Student: The target is a MarR family transcriptional regulator for hemolysin, from Desulfobaculum.

Target sequence: MGKGKVEPLEDAPLNLGYAVADVAKSWRSLLDEKMKPLGMSGARWIALICLHDFGPTSQKELAEAIGVEGPTLVRLLDRLEQDGWVKRKVCPTDRRVKMIEIQEKAYAFLDQFINIAQGIKDCITKDIPSKDLMTTLSVLITLRDRLHELNSTST

Starting minibinder: SEEAARRALARRMARRLREIIEELEEVLETADPEEMTEYDRARAEIHLRAARAILEAVEEGELDTYAFFRLHFFATRLLRRVRRRRRRNQ

This is the structural model for those sequences.
């Protein structure tokens, strides 16, 4: 009989945190790969999508949305503005705020992005029952709400 | 069932939207200019109108999850920013 044994460890299931992070990273990596032939990679396409979806946005909000620090965003915006993708304006109601807005040149790219993003979504959700997708969304919202509560009620 | 899953999603979205609406209403009513700039206030008003519209749509059976997650992302970051400034001013 085996004494002094190494118990077989139960396989730890891939926890929700690893699974969520892995899916998010894989989805973004695929989008990045699809954007490269269009001449758009990294934070540049994310910035354009954010501006398209949300309208004119401050530099601070855009930096938060993209997940980059202010100096990195300034360099990104310099390049995007130089190439005619965006325009910076002083906010009419607060002179300390610079507003970023998308320019007409970007619309052809955004049309291509939307089609590609939809295609990826259709491929990765193929044959998953609608019920399971809706339940997954409900669970993700619940997890996010609980994380929000923990961050807000740390006392 | 698919119908039950849809109702559960609708309830989750609606509950979260009501919370966001209450938080936005509170900061718009009570935050001072050091906590919320004129820009922050204008954005908060836009988020509040969007949240109310999405909630109304959810209550009518339209579950625009894309609009919901967009709103959630920006509104919660604005609220976090206001709260951080409020704590520094104490």
């Amino acid at each position: 009989m085996g004494k002094g044994k190494v118990e077989p460890l139960e396989d730890a299931p891939l926890n929700l945190g690893y699974a969520v992070a892995d899916v998010a990273k894989s989805w973004r990596s695929l989008l990045d790969e699809k954007m490269k032939p269009l001449g758009m990679s990294g934070a540049r396409w994310i910035a354009l999508i954010c501006l398209h979806d949300f309208g004119p946005t401050s530099q601070k909000e855009l930096a938060e949305a993209i997940g980059v620090e202010g100096p990195t965003l300034v360099r990104l915006l310099d390049r995007l503005e130089q190439d005619g993708w965006v325009k910076r304006k002083v906010c009419p109601t607060d002179r300390r705020v610079k507003m970023i807005e998308i320019q007409e040149k970007a619309y052809a790219f955004l049309d291509q992005f939307i089609n590609i993003a939809q295609g990826i979504k259709d491929c990765i959700t193929k044959d998953i029952p609608s019920k399971d997708l809706m339940t997954t969304l409900s669970v993700l919202i619940t997890l996010r709400d609980r994380l929000h509560e923990l961050n807000s009620t740390s006392t | 069932s698919e119908e039950a899953a849809r109702r559960a999603l609708a309830r989750r979205m609606a509950r979260r939207l009501r919370e966001i609406i209450e938080e936005l209403e509170e900061v718009l009513e009570t935050a001072d200019p050091e906590e919320m700039t004129e820009y922050d206030r204008a954005r908060a008003e836009i988020h509040l109108r969007a949240a109310r519209a999405i909630l109304e749509a959810v209550e009518e059976g339209e579950l625009d999850t894309y609009a919901f997650f967009r709103l959630h992302f920006f509104a919660t970051r604005l609220l976090r920013r206001v709260r951080r400034r409020r704590r520094r001013n104490q």

Tutor: Every structure and outcome here is a computed prediction, and none is confirmed by experiment.

Student: The first step is Arg6→Ser in the binder's first helix, where the arginine rests against target Met134. Is it an upgrade?

Tutor: No, a predicted downgrade, so the starting design remains the current lead. Ser6 still touches Met134, and the contacts don't explain the loss. Perhaps the shorter side chain covers the methionine less well.

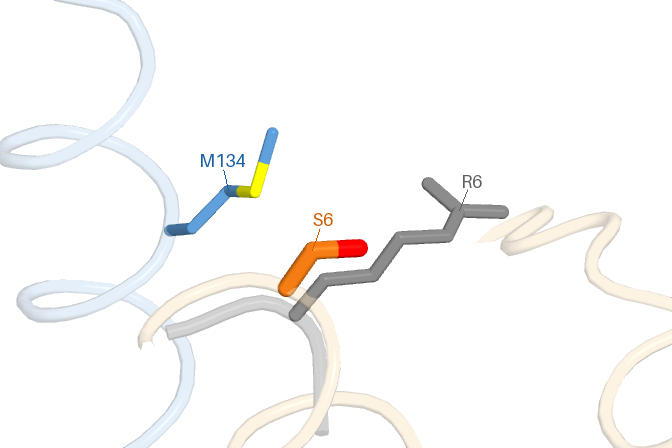
Arg6→Ser beside target Met134, with the old side chain gray, the new one orange and target residues blue. These views use one predicted model apiece and draw its polar contacts as dashes; some don't hold up in repeat predictions, and the text doesn't count them.

Student: Further along that helix, Arg16 forms a salt bridge with target Asp145. Is Arg16→Thr neutral for binding?

Tutor: No, it's predicted to be beneficial, and it becomes the current lead. Thr16 hydrogen-bonds to Asp145, and binder Glu23 gains a hydrogen bond to target His148. A compact polar residue may let the helix settle better while still satisfying the aspartate.

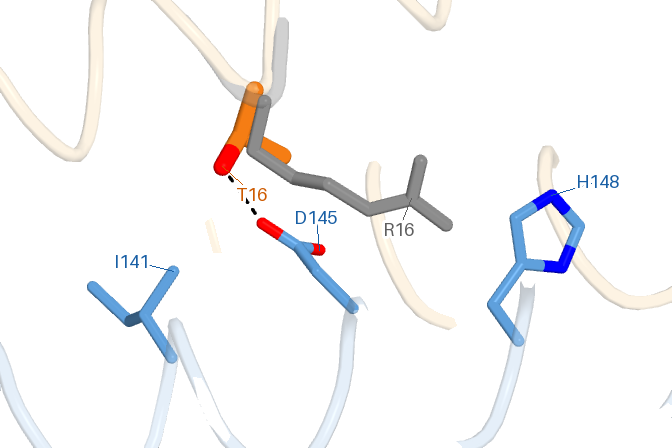
Arg16→Thr with target Ile141, Asp145 and His148.

Student: Take Arg12→Ala + Tyr39→His + Ile46→Met. Arg12 touches target Ile141 and bonds to Thr142 and Asp145. In the second helix, Tyr39 bonds to target Ser58 and Glu61 and lies against Cys91, Val97 and Met99, while Ile46 has no lasting contact. What is the consequence?

Tutor: Predicted binding is about unaltered, so the lead stands. Ala12 retains only Ile141, His39 keeps Glu61 and Met99, and Met46 reaches target Phe54. That new hydrophobic contact might offset the losses.

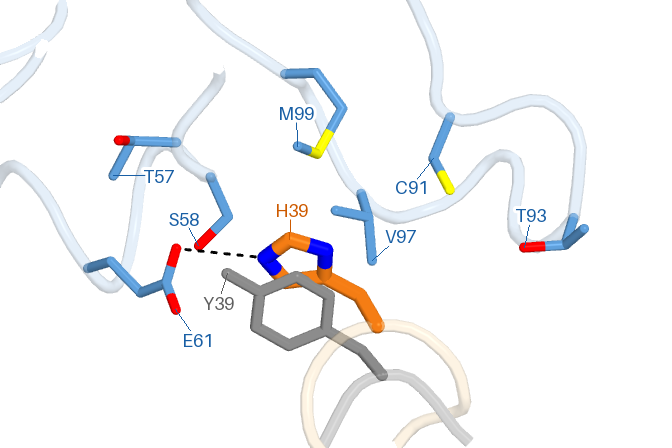
Tyr39→His among target Ser58, Glu61, Cys91, Val97 and Met99.

Student: Glu19, in the first helix, sits near the like charges of target Asp145 and Glu149. Could Glu19→Arg boost affinity?

Tutor: No, predicted binding stays level, and we keep the lead. Arg19 makes a salt bridge with Glu149, but binder Arg80 and Arg87 lose contacts near the target's C-terminus, which may cancel the benefit.

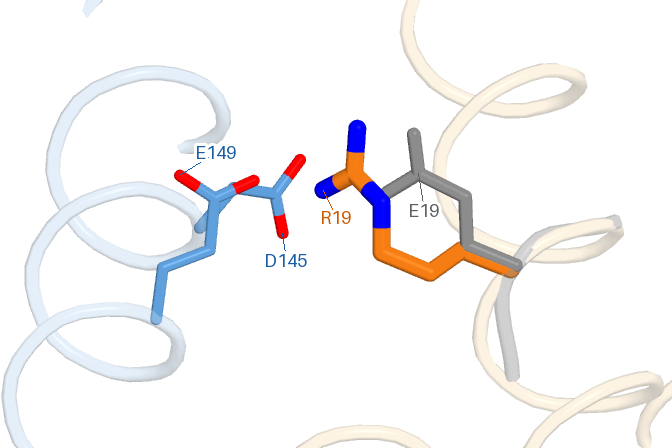
Glu19→Arg near target Asp145 and Glu149.

Student: Is Glu38→Pro + Tyr39→His + Phe74→Trp an upgrade? Glu38 grazes target Thr93, Tyr39 has the contacts we just discussed, and Phe74, in the third helix, leans on target Phe54.

Tutor: Yes, a predicted upgrade, and all three substitutions enter the current lead. Pro38 makes no persistent contact, His39 holds target Glu61 and Met99, and Trp74 spans target Cys50, Phe54 and Ala65. The larger ring plausibly fills that hydrophobic patch better, and proline may steady the start of the second helix, but neither is tested alone.

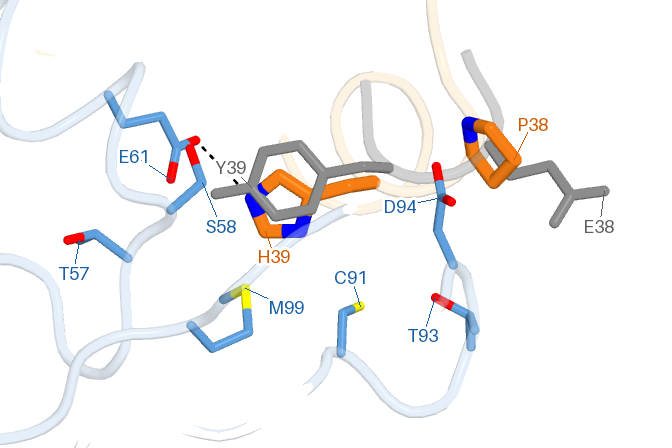
Tyr39→His and Glu38→Pro near target Ser58, Glu61, Thr93 and Met99.

Student: Leu9, in the first helix, nestles against target Met134, Leu137 and Ser138. Glu23 bonds to target His148, and Arg83, in the third helix, touches target Ser152. Is Leu9→Thr + Glu23→Leu + Arg83→Lys neutral?

Tutor: No, it's predicted to be strongly detrimental and is dropped. Thr9 keeps only Met134, Leu23 lets go of His148, and Lys83 stays on Ser152. Binder Glu2, Ala5 and Arg6 all lose Met134 too. That suggests the leucine anchors this end of the helix, although the other substitutions could share the blame.

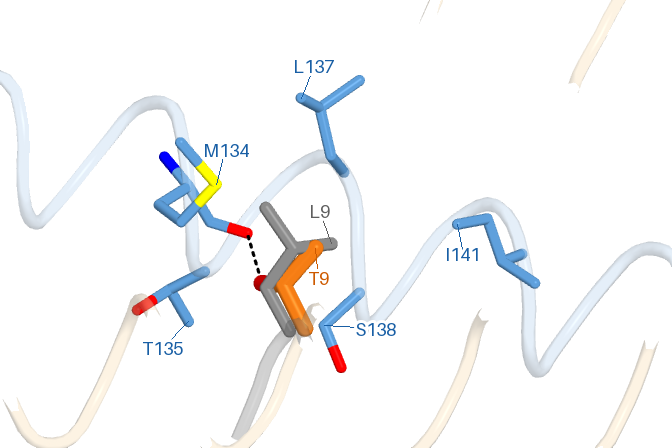
Leu9→Thr facing target Met134, Leu137 and Ser138.

Student: Arg77, in the third helix, is close to another positive charge, target Arg144. How would you summarise Arg77→Leu?

Tutor: Essentially unaltered binding in the prediction, so the lead is unchanged. Leu77 removes the charge pairing and touches target Glu64 and Ala65, while binder Arg12 loses target Ser138. Any repulsion there seems to cost little.

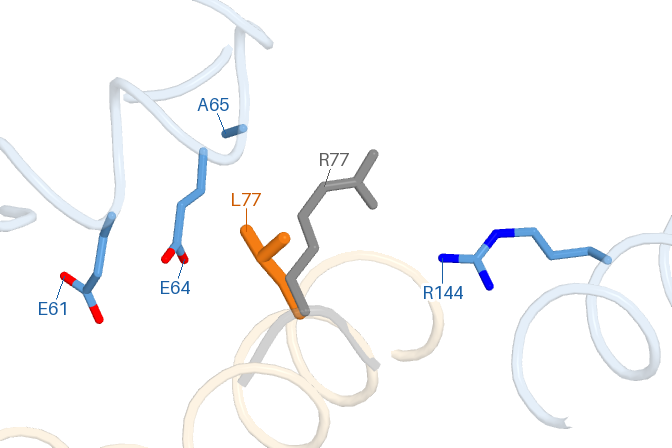
Arg77→Leu with target Glu61, Glu64, Ala65 and Arg144.

Student: Early in the third helix, Tyr66 hydrogen-bonds to target Asp53. Could Tyr66→His strengthen binding?

Tutor: No, it's expected to stay level, and Tyr66 remains. The shorter histidine has no stable contact with the target, suggesting that this hydrogen bond is dispensable.

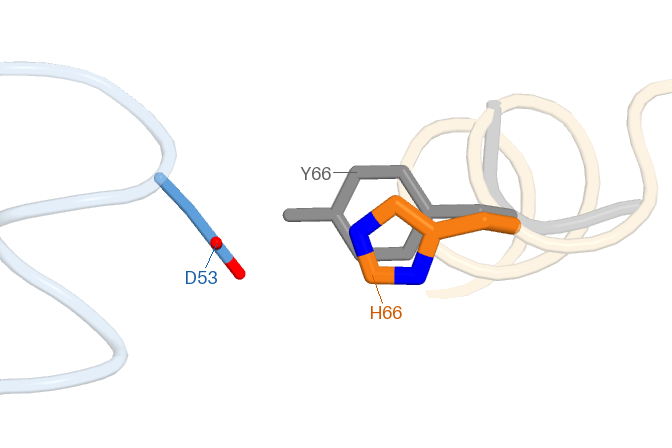
Tyr66→His near target Asp53.

Student: Is Met13→Leu + Pro38→Asn + Phe68→Met an upgrade? Met13, in the first helix, just brushes target Ile141, Pro38 has no regular partner, and Phe68, in the third helix, presses on Ile141.

Tutor: No, a large predicted downgrade, and we discard it. The variant cannot be placed reliably on the target, so there are no new contacts to read. Losing the aromatic ring over Ile141 is a plausible cause, but so is disturbing the binder's own structure at position 13 or 38.

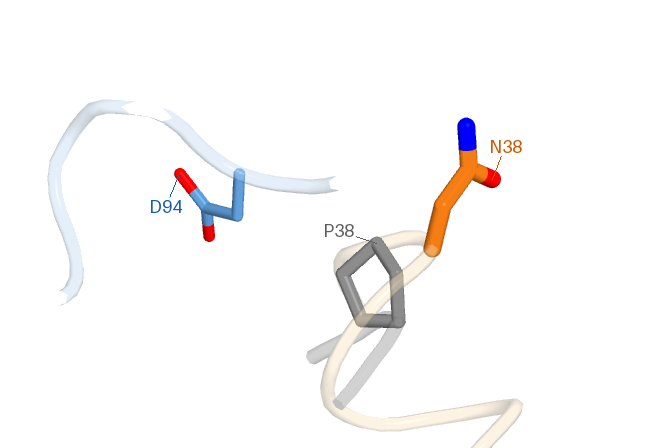
Pro38→Asn near target Asp94, with the variant laid onto the earlier design's pose.

Student: Arg12 touches target Ser138 and Ile141 and bonds to Thr142 and Asp145. His39 holds target Glu61 and Met99, and Arg77 is near target Arg144. Is Arg12→Leu + His39→Tyr + Arg77→Pro neutral?

Tutor: Yes, about neutral in the prediction, so the lead stays. Leu12 keeps Ser138 and Ile141 without the polar bonds, Tyr39 regains target Ser58 and Val97, and Pro77 only skims target Glu64. Proline usually strains a helix, so this tolerance deserves caution. Positions 12 and 39 appear flexible, though opposing effects could be hidden.

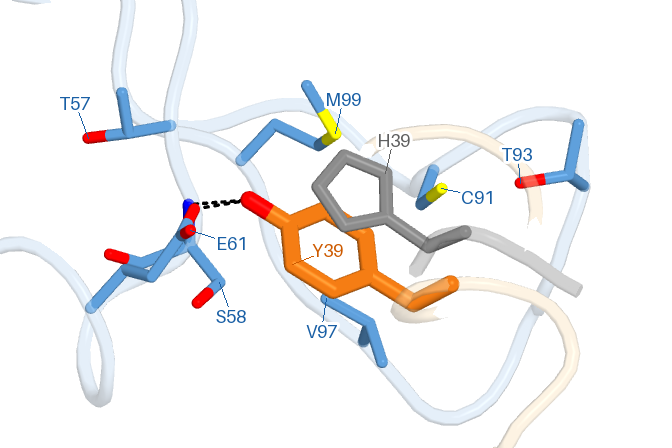
His39→Tyr among target Ser58, Glu61, Val97 and Met99.

Student: Late in the third helix, Arg85 lies near the positive charge of target Lys60. What does Arg85→Glu do to binding?

Tutor: It leaves predicted binding much the same and isn't kept. Glu85 forms no lasting salt bridge, and binder Arg81 now lies near Lys60. Reversing a charge probably achieves little when the side chain finds no partner.

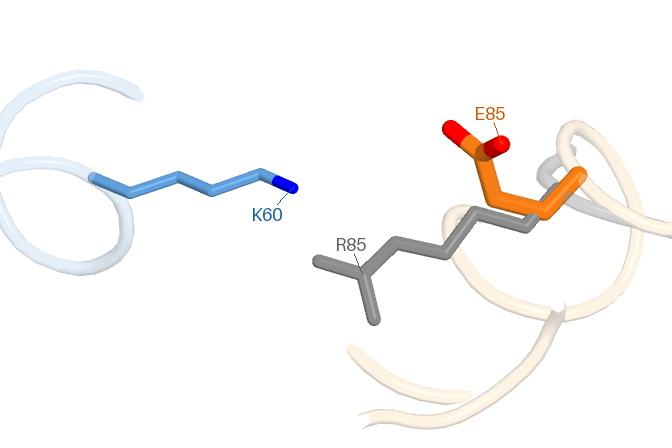
Arg85→Glu near target Lys60.

Student: Could Glu2→Arg + Ala8→Asn + His72→Asn boost affinity? In the first helix, Glu2 touches target Met134 and Ala8 grazes target Ser138. In the third, His72 rests on target Arg144 and bonds to Asp145.

Tutor: No, modelled binding stays level, and the lead holds. Arg2 hydrogen-bonds to target Ser130, Asn8 still only grazes Ser138, and Asn72 keeps Arg144. Both position 72 and binder Arg12 lose their bonds to Asp145, so those look replaceable.

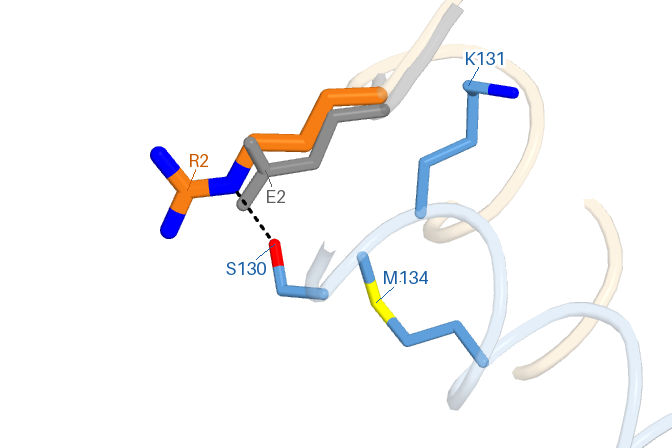
Glu2→Arg with target Ser130, Lys131 and Met134.

Student: Ala5, in the first helix, sits against target Lys131 and Met134. Phe68 covers target Ile141, and its neighbour Phe69 covers Leu137 and Ile141. Is Ala5→Gly + Phe68→Asn + Phe69→Lys an upgrade?

Tutor: No, it's a severe predicted downgrade and is set aside. No trustworthy binding pose emerges. Polar and charged side chains probably suit that greasy surface poorly, and glycine may also loosen the first helix. Both variants that replace Phe68 fare badly, but each carries other substitutions.

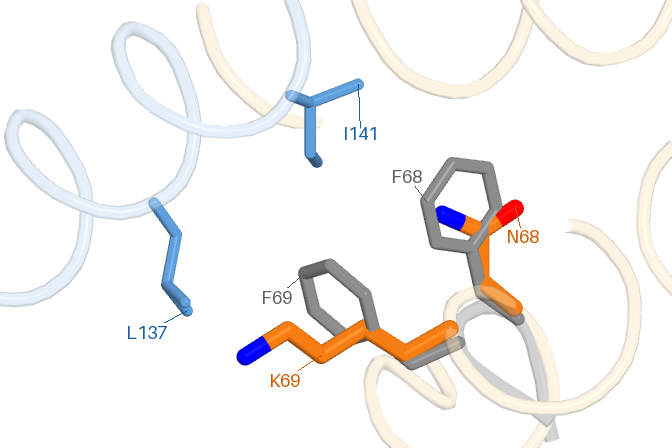
Phe69→Lys and Phe68→Asn by target Leu137 and Ile141, with the variant laid onto the earlier design's pose.

Student: Leu9 lies on target Met134, Leu137 and Ser138, and Trp74 on target Cys50, Phe54 and Ala65. Arg43, in the second helix, touches target Phe54, bonds to the Pro56 backbone and pairs with Glu61. Is Leu9→Glu + Arg43→Ile + Trp74→Tyr neutral?

Tutor: No, it's predicted to be highly detrimental, so we keep the lead. The placement is too uncertain to assign contacts. Glutamate would put a charge against hydrophobic residues, isoleucine cannot make a salt bridge, and tyrosine offers a smaller ring. Any could matter, though this echoes the earlier loss when Leu9 turns polar.

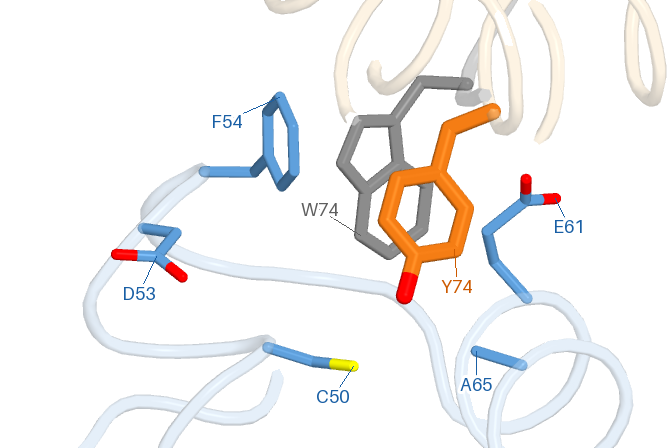
Trp74→Tyr with target Cys50, Asp53, Phe54, Glu61 and Ala65.

Student: In the current lead, Glu19 still sits near target Asp145. What follows from Glu19→Arg in this background?

Tutor: Predicted binding is again about unaltered, and Glu19 stays. Arg19 lies against target Glu149 and forms the salt bridge as before. This pair may be too exposed to water to contribute much.

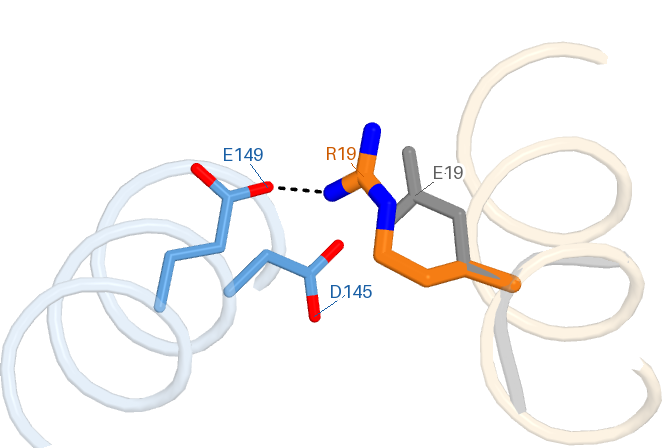
Glu19→Arg beside target Asp145 and Glu149.

Student: Could His72→Thr tighten binding? The histidine touches target Arg144 and bonds to Asp145.

Tutor: No, predicted binding stays level, and the lead is retained. Thr72 hydrogen-bonds to Arg144 instead, while binder Arg12 and Glu23 lose their bonds to target Thr142 and His148. Together with the asparagine variant, this suggests that several polar residues can serve here.

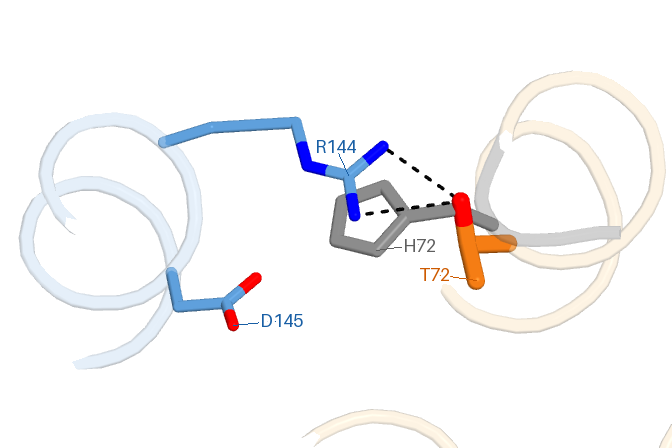
His72→Thr with target Arg144 and Asp145.

Student: Glu35 is in a binder loop and has no consistent target contact. Is Glu35→Val an upgrade?

Tutor: No, more of a sidegrade in the prediction, and it isn't adopted. Val35 also stays clear of the target, which probably explains the lack of effect.

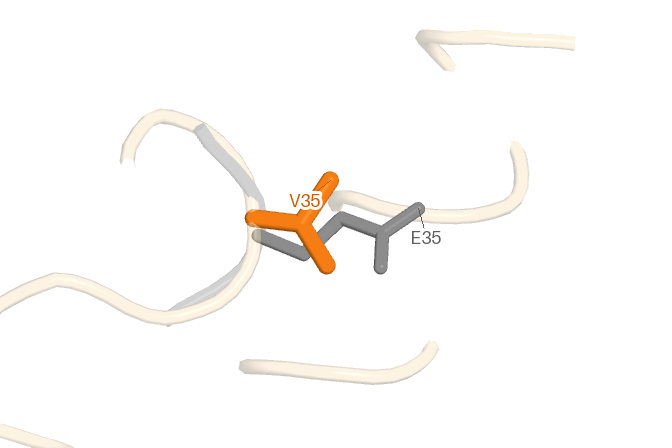
Glu35→Val, with no target residue close enough to be drawn.

Student: Which design comes out best overall?

Tutor: The current lead, carrying Arg16→Thr + Glu38→Pro + Tyr39→His + Phe74→Trp. It is predicted to bind far better than the start, and its interface is modelled with confidence.

Final sequence: SEEAARRALARRMARTLREIIEELEEVLETADPEEMTPHDRARAEIHLRAARAILEAVEEGELDTYAFFRLHFWATRLLRRVRRRRRRNQ

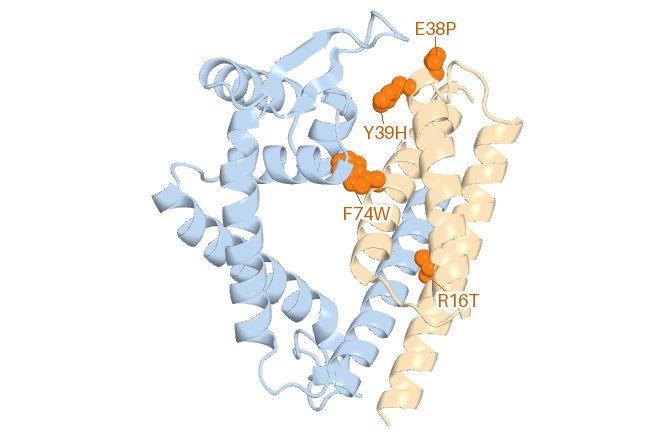
The whole final complex, with the target pale blue, the binder pale orange and side chains that differ from the start as orange spheres.

Student: What does this target want from a binder?

Tutor: The predictions favor hydrophobic cover on two patches. Binder Leu9, Phe68 and Phe69 meet the target's Met134, Leu137 and Ile141, while a large aromatic, Trp74, spans its Cys50, Phe54 and Ala65. The evidence for these comes from combined substitutions, so their individual shares are uncertain.

Around the patches, the predictions favor a compact hydrogen-bonding threonine at binder position 16 facing target Asp145, and arginine over serine at position 6. Those two preferences rest on single substitutions. Target Glu61 is served by binder Arg43 and by histidine or tyrosine at 39. Binder positions 12, 66, 72 and 77 appear more forgiving, and charge reversals at 19 and 85 bring no predicted gain.

Above all, the predictions argue against putting polar or charged residues at binder positions 9, 68 and 69, or giving up the aromatic ring at 68.